# Tuning a helical minibinder against a pufferfish C-type lectin

The starting design was a helical minibinder of 80 residues that had no well-defined resting place on its target, a C-type lectin domain-containing protein from the pufferfish family Tetraodontidae. The target sequence may represent just one domain of that protein.

Target: ASLQQEKDQLQASYDSLKFSCPFEGWVYFGGNFYQVSSTKKSWGESRRDCQQKGADLLIINSREEQVFANQFKKYMWIGLTDVATDGVWKWVDGTKVSTSFPSYWSSGEPNGKKSENCADIKNHGTELSWNDESCSISLFWICEKLVQSCKKQ

Starting binder: MKKEKYLKMLEEFKKNPPTMEQYEEAQKLLLEMMFENMERREAGEEVDDEEISELLQKHFKYFNYLAKNPGLFEKFRKRR

Predicted structure:
């Protein structure tokens, strides 16, 4: 296959993905699609909502993504929890936050309380905006859609 | 200056719909503006992010417009 054929296939795949997946309420940024909720739910309910749309709660992989998420100016659940092991924060894909360098915890967070096992963006006026919170409270949330999830539709 | 550059890019996109690469280049300018504001704030300046938030909303609305009109992208698939 020529380089031109490869370029054409990549463009067609992008067009098909764009056409089939992210129209209503999704935002394109840095190669991924994002949706901020218009309602509030618990962390678990928020995660299930994302999964029903072929997505999951936001995993922050870069400074760019962290700063982007802050611009929505809402208290939003992200895909970070220590429910499985108190004090060991893991993203919804199972990776530990200690391998996601740097972390963006607000000053004094996480505060180590056993009942605050889910993370949200709260202090969105600064880069260090994560807060630990009870998983049962209702907050807005942000979903991130993976490319392979879109292709099935 | 970055704001003006970004707005000029949006005006050009109205004439000739962007490739995904061109759209992402414009998005990179917004990111740079956000980083600059965060650095200024960390240095102790009072910084108002409303201007960047407005530009970001324009950028998202333009992407949604393109996504709802896929023929616009196809017009440029065959230009080489």
């Amino acid at each position: 296959a020529s380089l031109q054929q490869e370029k054409d296939q990549l463009q067609a795949s992008y067009d098909s993905l764009k056409f089939s997946c992210p129209f209503e309420g999704w935002v394109y940024f840095g190669g991924n699609f994002y949706q901020v909720s218009s309602t509030k739910k618990s962390w678990g309910e928020s995660r299930r909502d994302c999964q029903q749309k072929g997505a999951d709660l936001l995993i922050i992989n870069s400074r760019e993504e962290q700063v982007f998420a802050n611009q929505f100016k809402k208290y939003m659940w992200i895909g970070l929890t220590d429910v499985a092991t108190d004090g060991v924060w893991k993203w919804v894909d199972g990776t530990k936050v200690s391998t996601s360098f740097p972390s963006y915890w607000s000053s004094g967070e996480p505060n180590g309380k056993k009942s605050e096992n889910c993370a949200d963006i709260k202090n969105h006026g600064t880069e260090l905006s994560w807060n630990d919170e009870s998983c049962s409270i209702s907050l807005f949330w942000i979903c991130e859609k993976l490319v392979q999830s879109c292709k099935k539709q | 200056m970055k704001k003006e550059k970004y707005l000029k890019m949006l005006e050009e996109f109205k004439k000739n719909p962007p490739t995904m690469e061109q759209y992402e280049e414009a998005q990179k300018l917004l990111l740079e503006m956000m980083f600059e504001n965060m650095e200024r704030r960390e240095a102790g300046e009072e910084v108002d992010d409303e201007e960047i938030s407005e530009l970001l909303q324009k950028h998202f609305k333009y992407f949604n417009y393109l996504a709802k009109n896929p023929g616009l992208f196809e017009k440029f698939r065959k230009r080489r």

All structures and outcomes here were computed, and none was confirmed by experiment. Each design was made from the best one so far, called the current lead.

## Q27L

Q27L, in the binder's second helix, was expected to reduce affinity. Leucine replaced an amide capable of hydrogen bonding with a purely hydrophobic side chain. Neither version could be placed reliably on the target, so no contact explained the difference. The starting design remained the current lead.

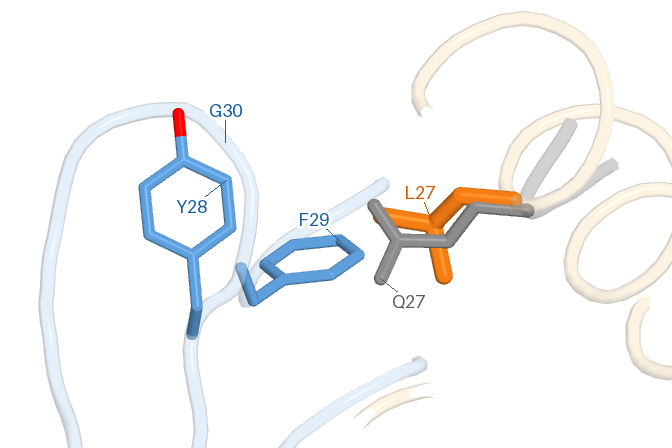
Q27L near target Tyr28, Phe29 and Gly30, with the old side chain in gray, the new in orange and target residues in blue. Here and below, any dashes link polar atoms that lie close in one sampled model; the description keeps to bonds found in a majority of the models.

## D49N

D49N, in the third helix, gave a poorer predicted binder. The swap removed a negative charge while keeping nearly the same shape. The binder's position was uncertain both before and after, which left the cause open, and Asp49 was retained.

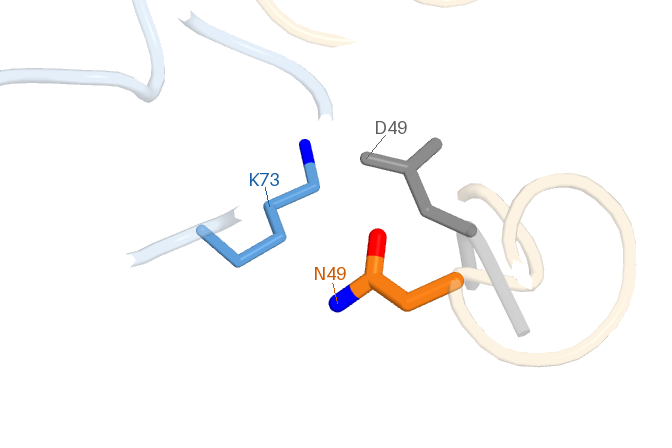
D49N beside target Lys73.

## I52V

I52V, also in the third helix, was predicted to stabilize the complex. The binder now took up a defined position, although Val52 itself made no consistent contact with the target. Trimming one carbon may have changed how the binder's helices fitted together, but the contacts did not establish that. This design became the current lead.

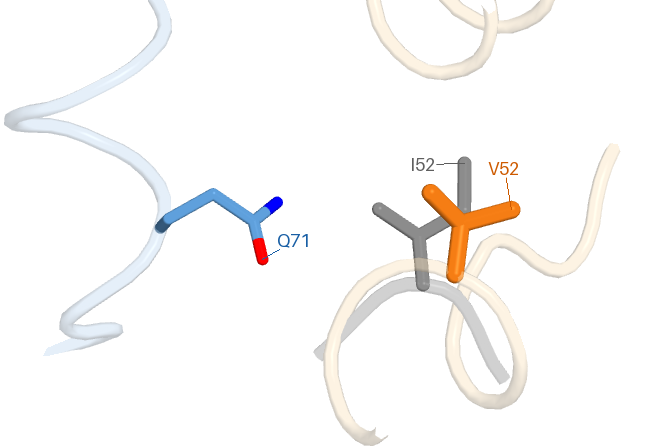
I52V with target Gln71.

## E24I

E24I, in the second helix, was expected to reduce affinity sharply. The binder's Glu24 had lain against target Tyr28 and formed a hydrogen bond with it, whereas the variant had no reliable placement. Isoleucine cannot make that side-chain bond, and its branching close to the backbone suits a helix less well. Either could have mattered.

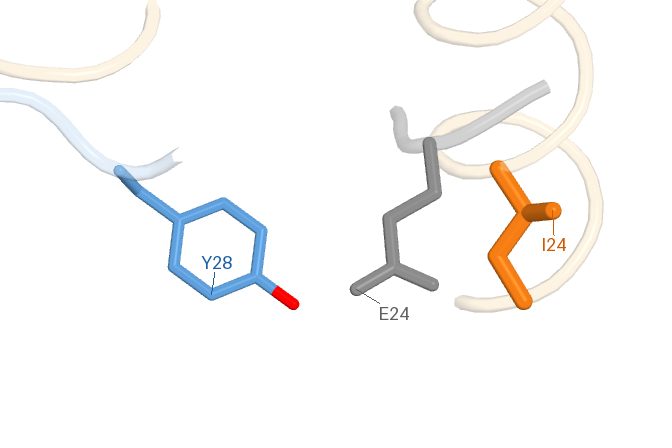
E24I next to target Tyr28.

## F35A, D49V, A67S and R77K

Together, F35A, D49V, A67S and R77K were predicted to destabilize the complex. In the current lead, Phe35 had covered target Arg63, Glu64 and Val67, Asp49 had grazed target Lys73, and Ala67 had met target Phe23. Arg77, in the binder's fourth helix, had no regular partner. The variant lost its defined position. Removing the broad phenylalanine ring was a plausible cause, though it could not be separated from the other swaps.

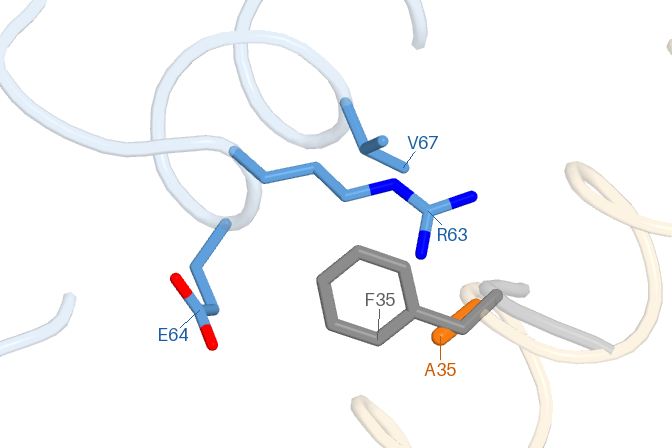
F35A opposite target Arg63, Glu64 and Val67.

## Y23F

Y23F, in the second helix, produced a far better predicted binder. The tyrosine had only brushed target Tyr28, while phenylalanine settled against it. Binder Met34 and Leu56 also came onto target Phe29, although Gln27 lost a hydrogen bond to the backbone of target Tyr28. A hydroxyl is costly to bury without a partner, so removing it may have let the hydrophobic surfaces close up. The current lead now carried I52V and Y23F.

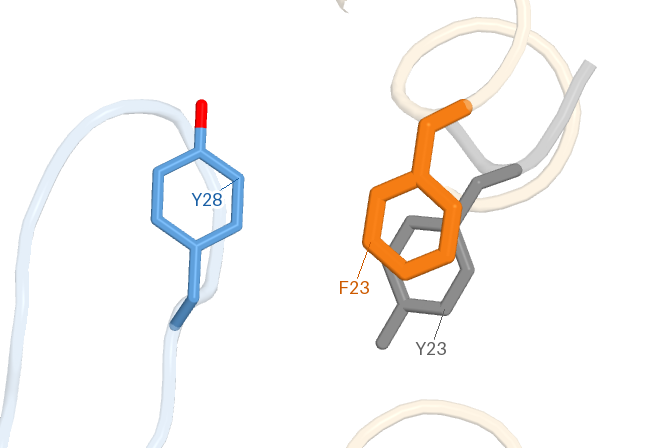
Y23F alongside target Tyr28.

## E24G, L31I, D49E and K78Y

The combination of E24G, L31I, D49E and K78Y was expected to reduce affinity greatly. Leu31 had rested on target Phe29 and Glu64, Asp49 on target Gln71 and Lys73, and Glu24 lightly on target Tyr28, while Lys78 had no lasting contact. Afterward, no dependable arrangement emerged. Glycine and isoleucine could both have weakened the second helix, but no single swap could be blamed.

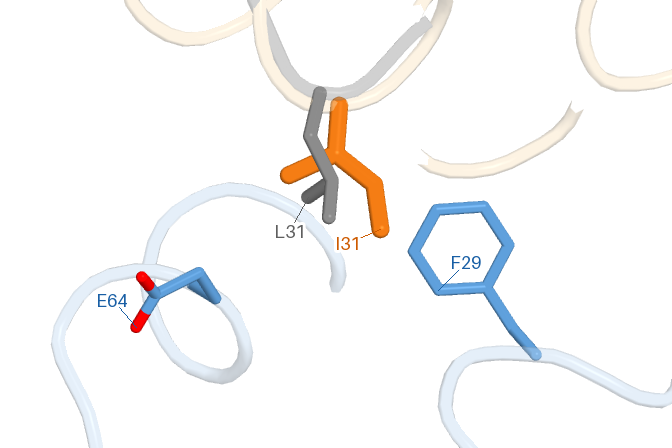
L31I with target Phe29 and Glu64.

## M20L, E42H, H59R and F73V

With M20L, E42H, H59R and F73V, the design was a much poorer predicted binder. His59 had leaned on target Phe29 and Phe73 on target Leu17, while Met20 had no consistent partner. Glu42 had sat near the like charge of target Glu127. The variant could not be positioned with confidence, so any relief of that repulsion was apparently outweighed, perhaps by disturbed packing at binder positions 59 and 73.

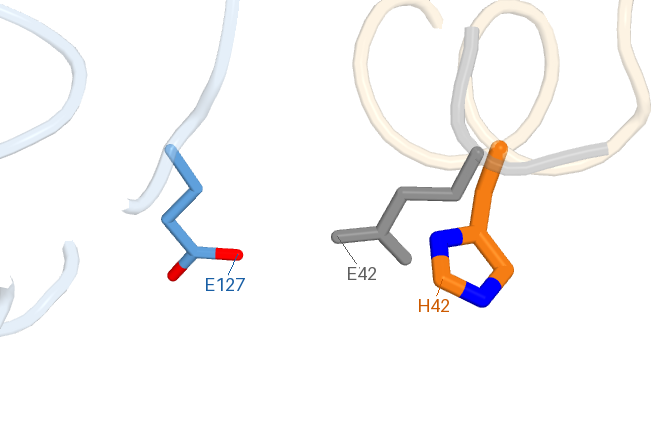
E42H near target Glu127.

## L31I, F35H, F60W and P70A

L31I, F35H, F60W and P70A were predicted to destabilize the complex severely. The binder shifted, with Ile31 keeping target Phe29 but losing Glu64. His35 merely skimmed target Glu64, where phenylalanine had also covered Arg63 and Val67. Trp60 added target Phe72 to the existing Val27 and Phe68 contacts, and Ala70 just reached target Tyr14.

Elsewhere there were gains, including binder Met38 against target Val67, but Asp49 left target Lys73 and Ser53 lost its hydrogen bond to target Gln71. The new contacts seemingly did not make up for the disrupted ones.

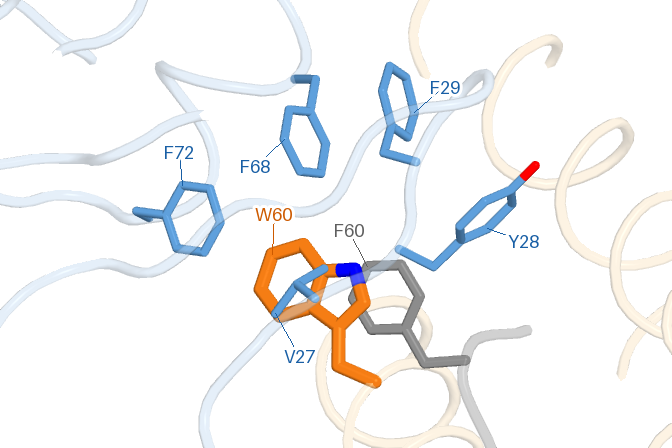
F60W among target Val27, Tyr28, Phe29, Phe68 and Phe72.

## M20Y, F63L, F73M and R77S

A far poorer predicted binder came from M20Y, F63L, F73M and R77S. Phe63 had nestled against target Tyr28 and Phe33, and Phe73 against target Leu17. Arg77 had made glancing contact with target Lys18 and Phe19, and Met20 none that persisted. The variant had no settled position, possibly because two aromatic rings were removed at once, although the bulkier Tyr20 could also have interfered.

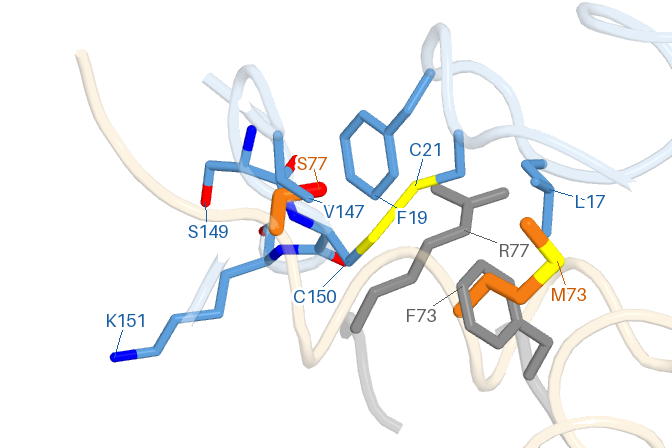
R77S and F73M near target Leu17, Phe19, Cys21, Val147 and Cys150.

## R77F

R77F, in the fourth helix, left predicted affinity essentially unchanged. Arginine's faint contacts with target Lys18 and Phe19 gave way to a ring lying on target Val147. As the binder moved, Asp49 formed a salt bridge with target Lys73 and Phe73 reached target Phe23. These additions brought no net benefit, and the swap was not kept.

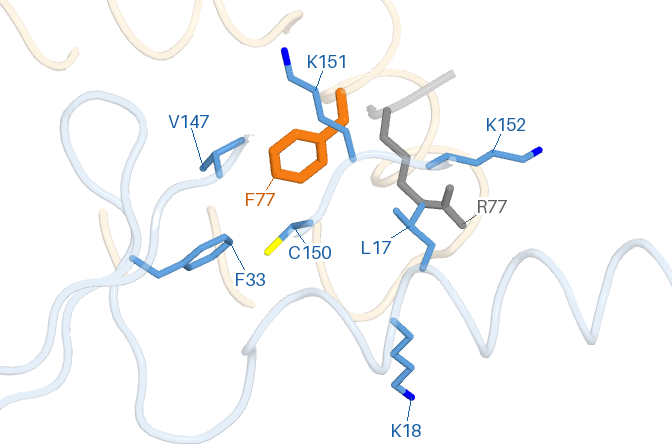
R77F with target Leu17, Lys18, Phe33, Val147 and neighboring residues.

## F35L, F63T, R77F and R79K

Combining F35L, F63T, R77F and R79K was expected to reduce affinity substantially. In a shifted complex, Leu35 held target Val67 but lost Arg63 and Glu64, and Thr63 held target Tyr28 but lost Phe33. Phe77 met target Tyr28 and Val147, while position 79 stayed unengaged. Binder Leu56 left target Phe29, although Asp49 formed a salt bridge with target Lys73 and Phe60 reached target Phe72. Since R77F alone had been neutral, the smaller side chains at 35 and 63 were the likelier causes.

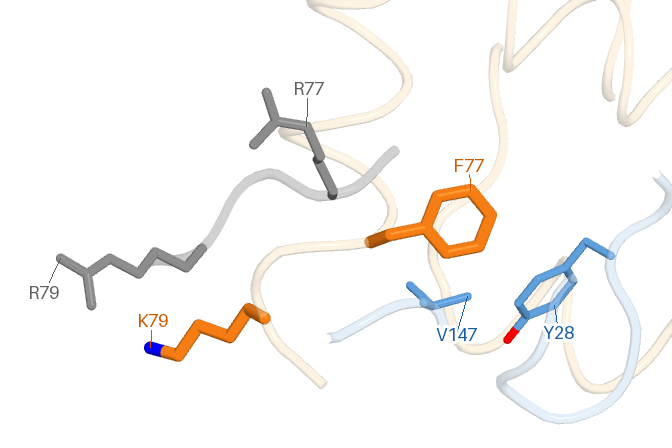
R77F and R79K with target Tyr28 and Val147.

## F35L

On its own, F35L was predicted to destabilize the complex. Leucine still touched target Arg63 and Val67 but no longer Glu64. The design fell behind even though Asp49 gained a salt bridge to target Lys73 and Glu42 was no longer close to target Glu127. This suggested that hydrophobicity was not enough at position 35, where a flat ring can span the carbon stems of the target's charged side chains.

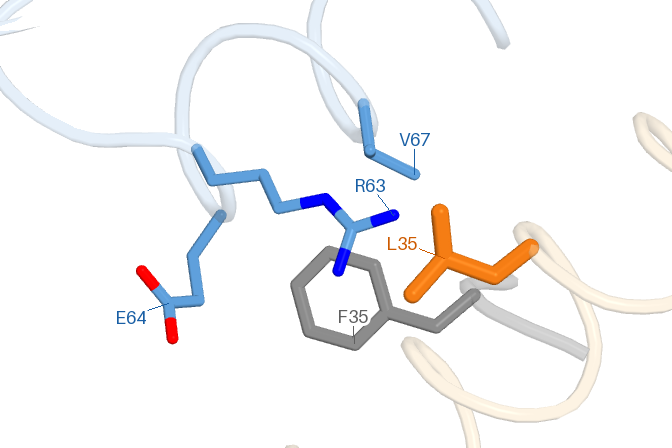
F35L facing target Arg63, Glu64 and Val67.

## E24T

E24T made a much poorer predicted binder. Glu24 had only lightly touched target Tyr28 in the current lead, yet with threonine the binder lost its defined placement. So slight a contact hardly explained the result. Threonine, like the isoleucine tried earlier, is uncharged and branches near the backbone, so the position may have needed either the charge or a better helix former.

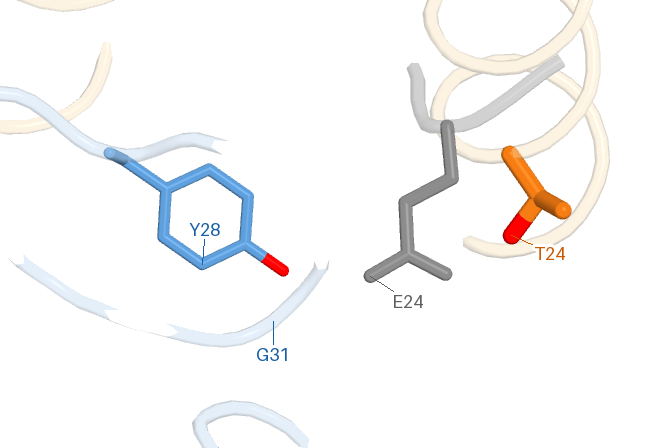
E24T near target Tyr28 and Gly31.

## E21D, E42V, F73D and K78I

The set E21D, E42V, F73D and K78I was predicted to destabilize the complex strongly. Binder Glu21 and Lys78 had lacked stable contacts, Glu42 had been near target Glu127, and Phe73 had rested on target Leu17. No clear binding arrangement survived. Aspartate is a poor partner for leucine, and the other three swaps all tend to weaken helices, so several causes were possible.

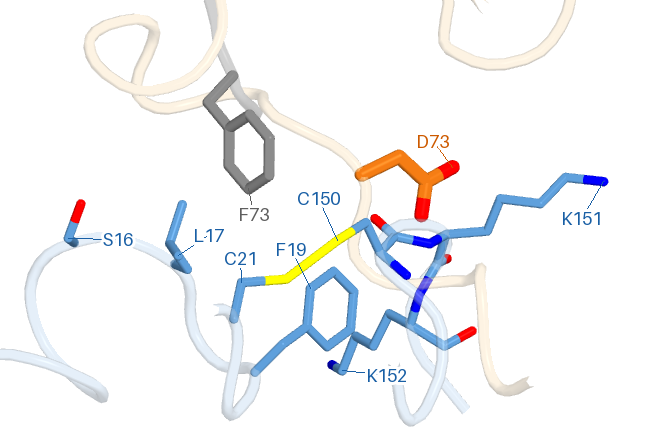
F73D beside target Ser16, Leu17, Phe19, Cys21 and Cys150 to Lys152.

## E21K

The charge reversal E21K, early in the second helix, was expected to reduce affinity steeply. Neither side chain engaged the target consistently, but the binder shifted and Ser53 lost its hydrogen bond to target Gln71. Longer-range electrostatics may have contributed, since direct contacts at position 21 offered no explanation.

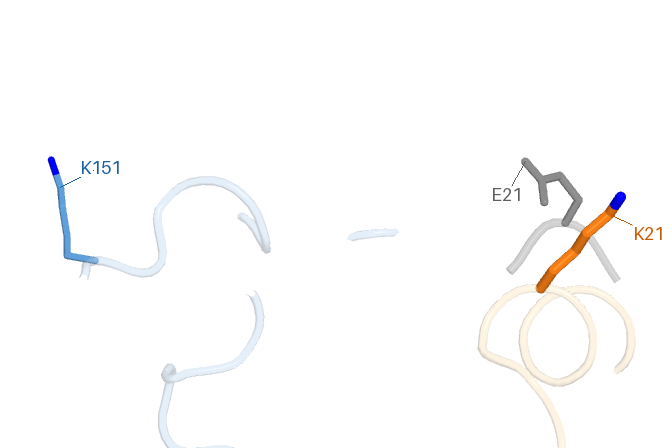
E21K with target Lys151.

## R41L

R41L, late in the second helix, yielded a far poorer predicted binder. Arg41 had lain against Gly125 in a target loop, and the leucine version could not be placed reliably. The backbone around a glycine is accessible to a long, polar side chain, so leucine may have lacked the reach or the hydrogen-bonding capacity. The current lead still carried only I52V and Y23F.

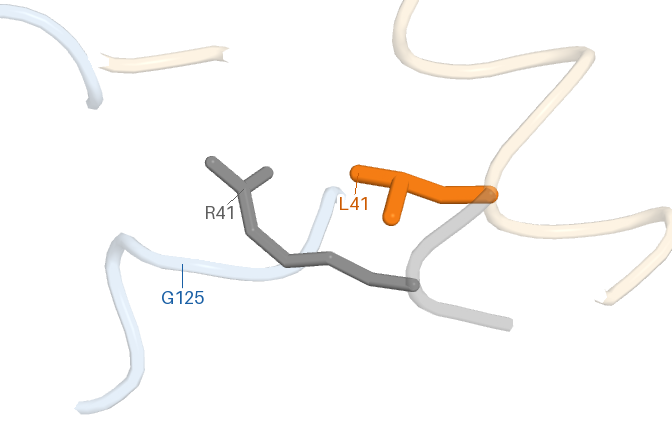
R41L next to target Gly125.

## E42Q, F63Y, F73Y and F76V

E42Q, F63Y, F73Y and F76V together were expected to enhance affinity. Where Glu42 had faced a like charge, Gln42 lay against target Thr126 and hydrogen-bonded to the backbone of target Glu127. Tyr63 kept target Tyr28 and Phe33 and added Leu17, while Tyr73 extended from target Leu17 to Leu10 and Tyr14. Position 76 remained without a regular partner, and a shift of the binder brought Ala67 onto target Pro22.

Relieving the repulsion and extending the aromatic contacts could both have helped, but none of these swaps was tested alone. All four were carried forward.

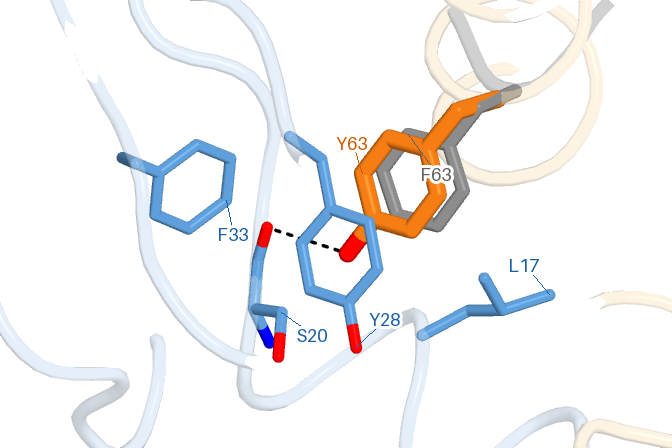
F63Y among target Leu17, Ser20, Tyr28 and Phe33.

## The design with Y23F, E42Q, I52V, F63Y, F73Y and F76V

That last design was the best overall. It had a confidently modelled interface and was a far better predicted binder than the start.

Final binder: MKKEKYLKMLEEFKKNPPTMEQFEEAQKLLLEMMFENMERRQAGEEVDDEEVSELLQKHFKYYNYLAKNPGLYEKVRKRR

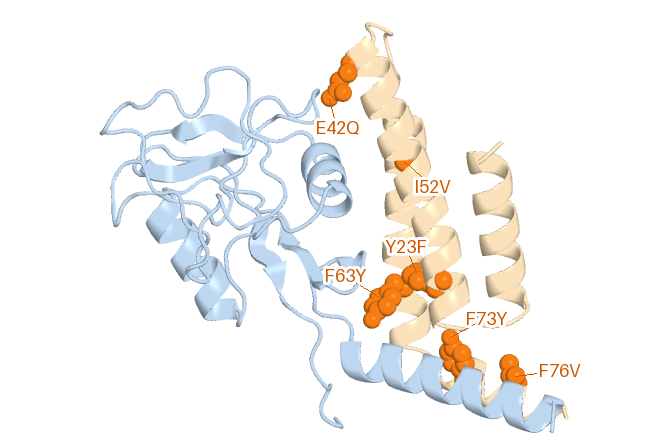
The final complex, with the target in pale blue, the binder in pale orange and side chains that differ from the start as orange spheres.

## What this target wants from a binder

The predictions favored a hydrophobic face over target Val27, Tyr28, Phe29 and Phe33 and the helix bearing Val67 and Phe68. Binder Leu31, Met34 and Leu56 gathered around target Phe29, while Phe60 bridged target Val27 and Phe68. In single swaps, phenylalanine did better than leucine at binder position 35 and much better than tyrosine at 23, and valine beat isoleucine at 52. The last two positions were not among the final contacts and may have acted indirectly. Aromatic rings also seemed preferred at 63 and 73, where tyrosines reached the target helix carrying Leu17, though that evidence came from combined swaps.

Around this face, the favored binder side chains were polar. Glu24 hydrogen-bonded to target Tyr28, Gln27 to the backbone of target Gly30, and Ser53 to target Gln71, while Glu39 paired with target Arg63. Arg41 and a neutral Gln42 engaged the backbone of the target loop from Gly125 to Glu127.

The predictions argued against shrinking the interface aromatics, putting leucine at binder position 27 or 41, using isoleucine or threonine at 24, or reversing the charge at 21. They favored keeping the aromatic face and its polar rim intact, since extra contacts elsewhere did not reliably make a better predicted binder.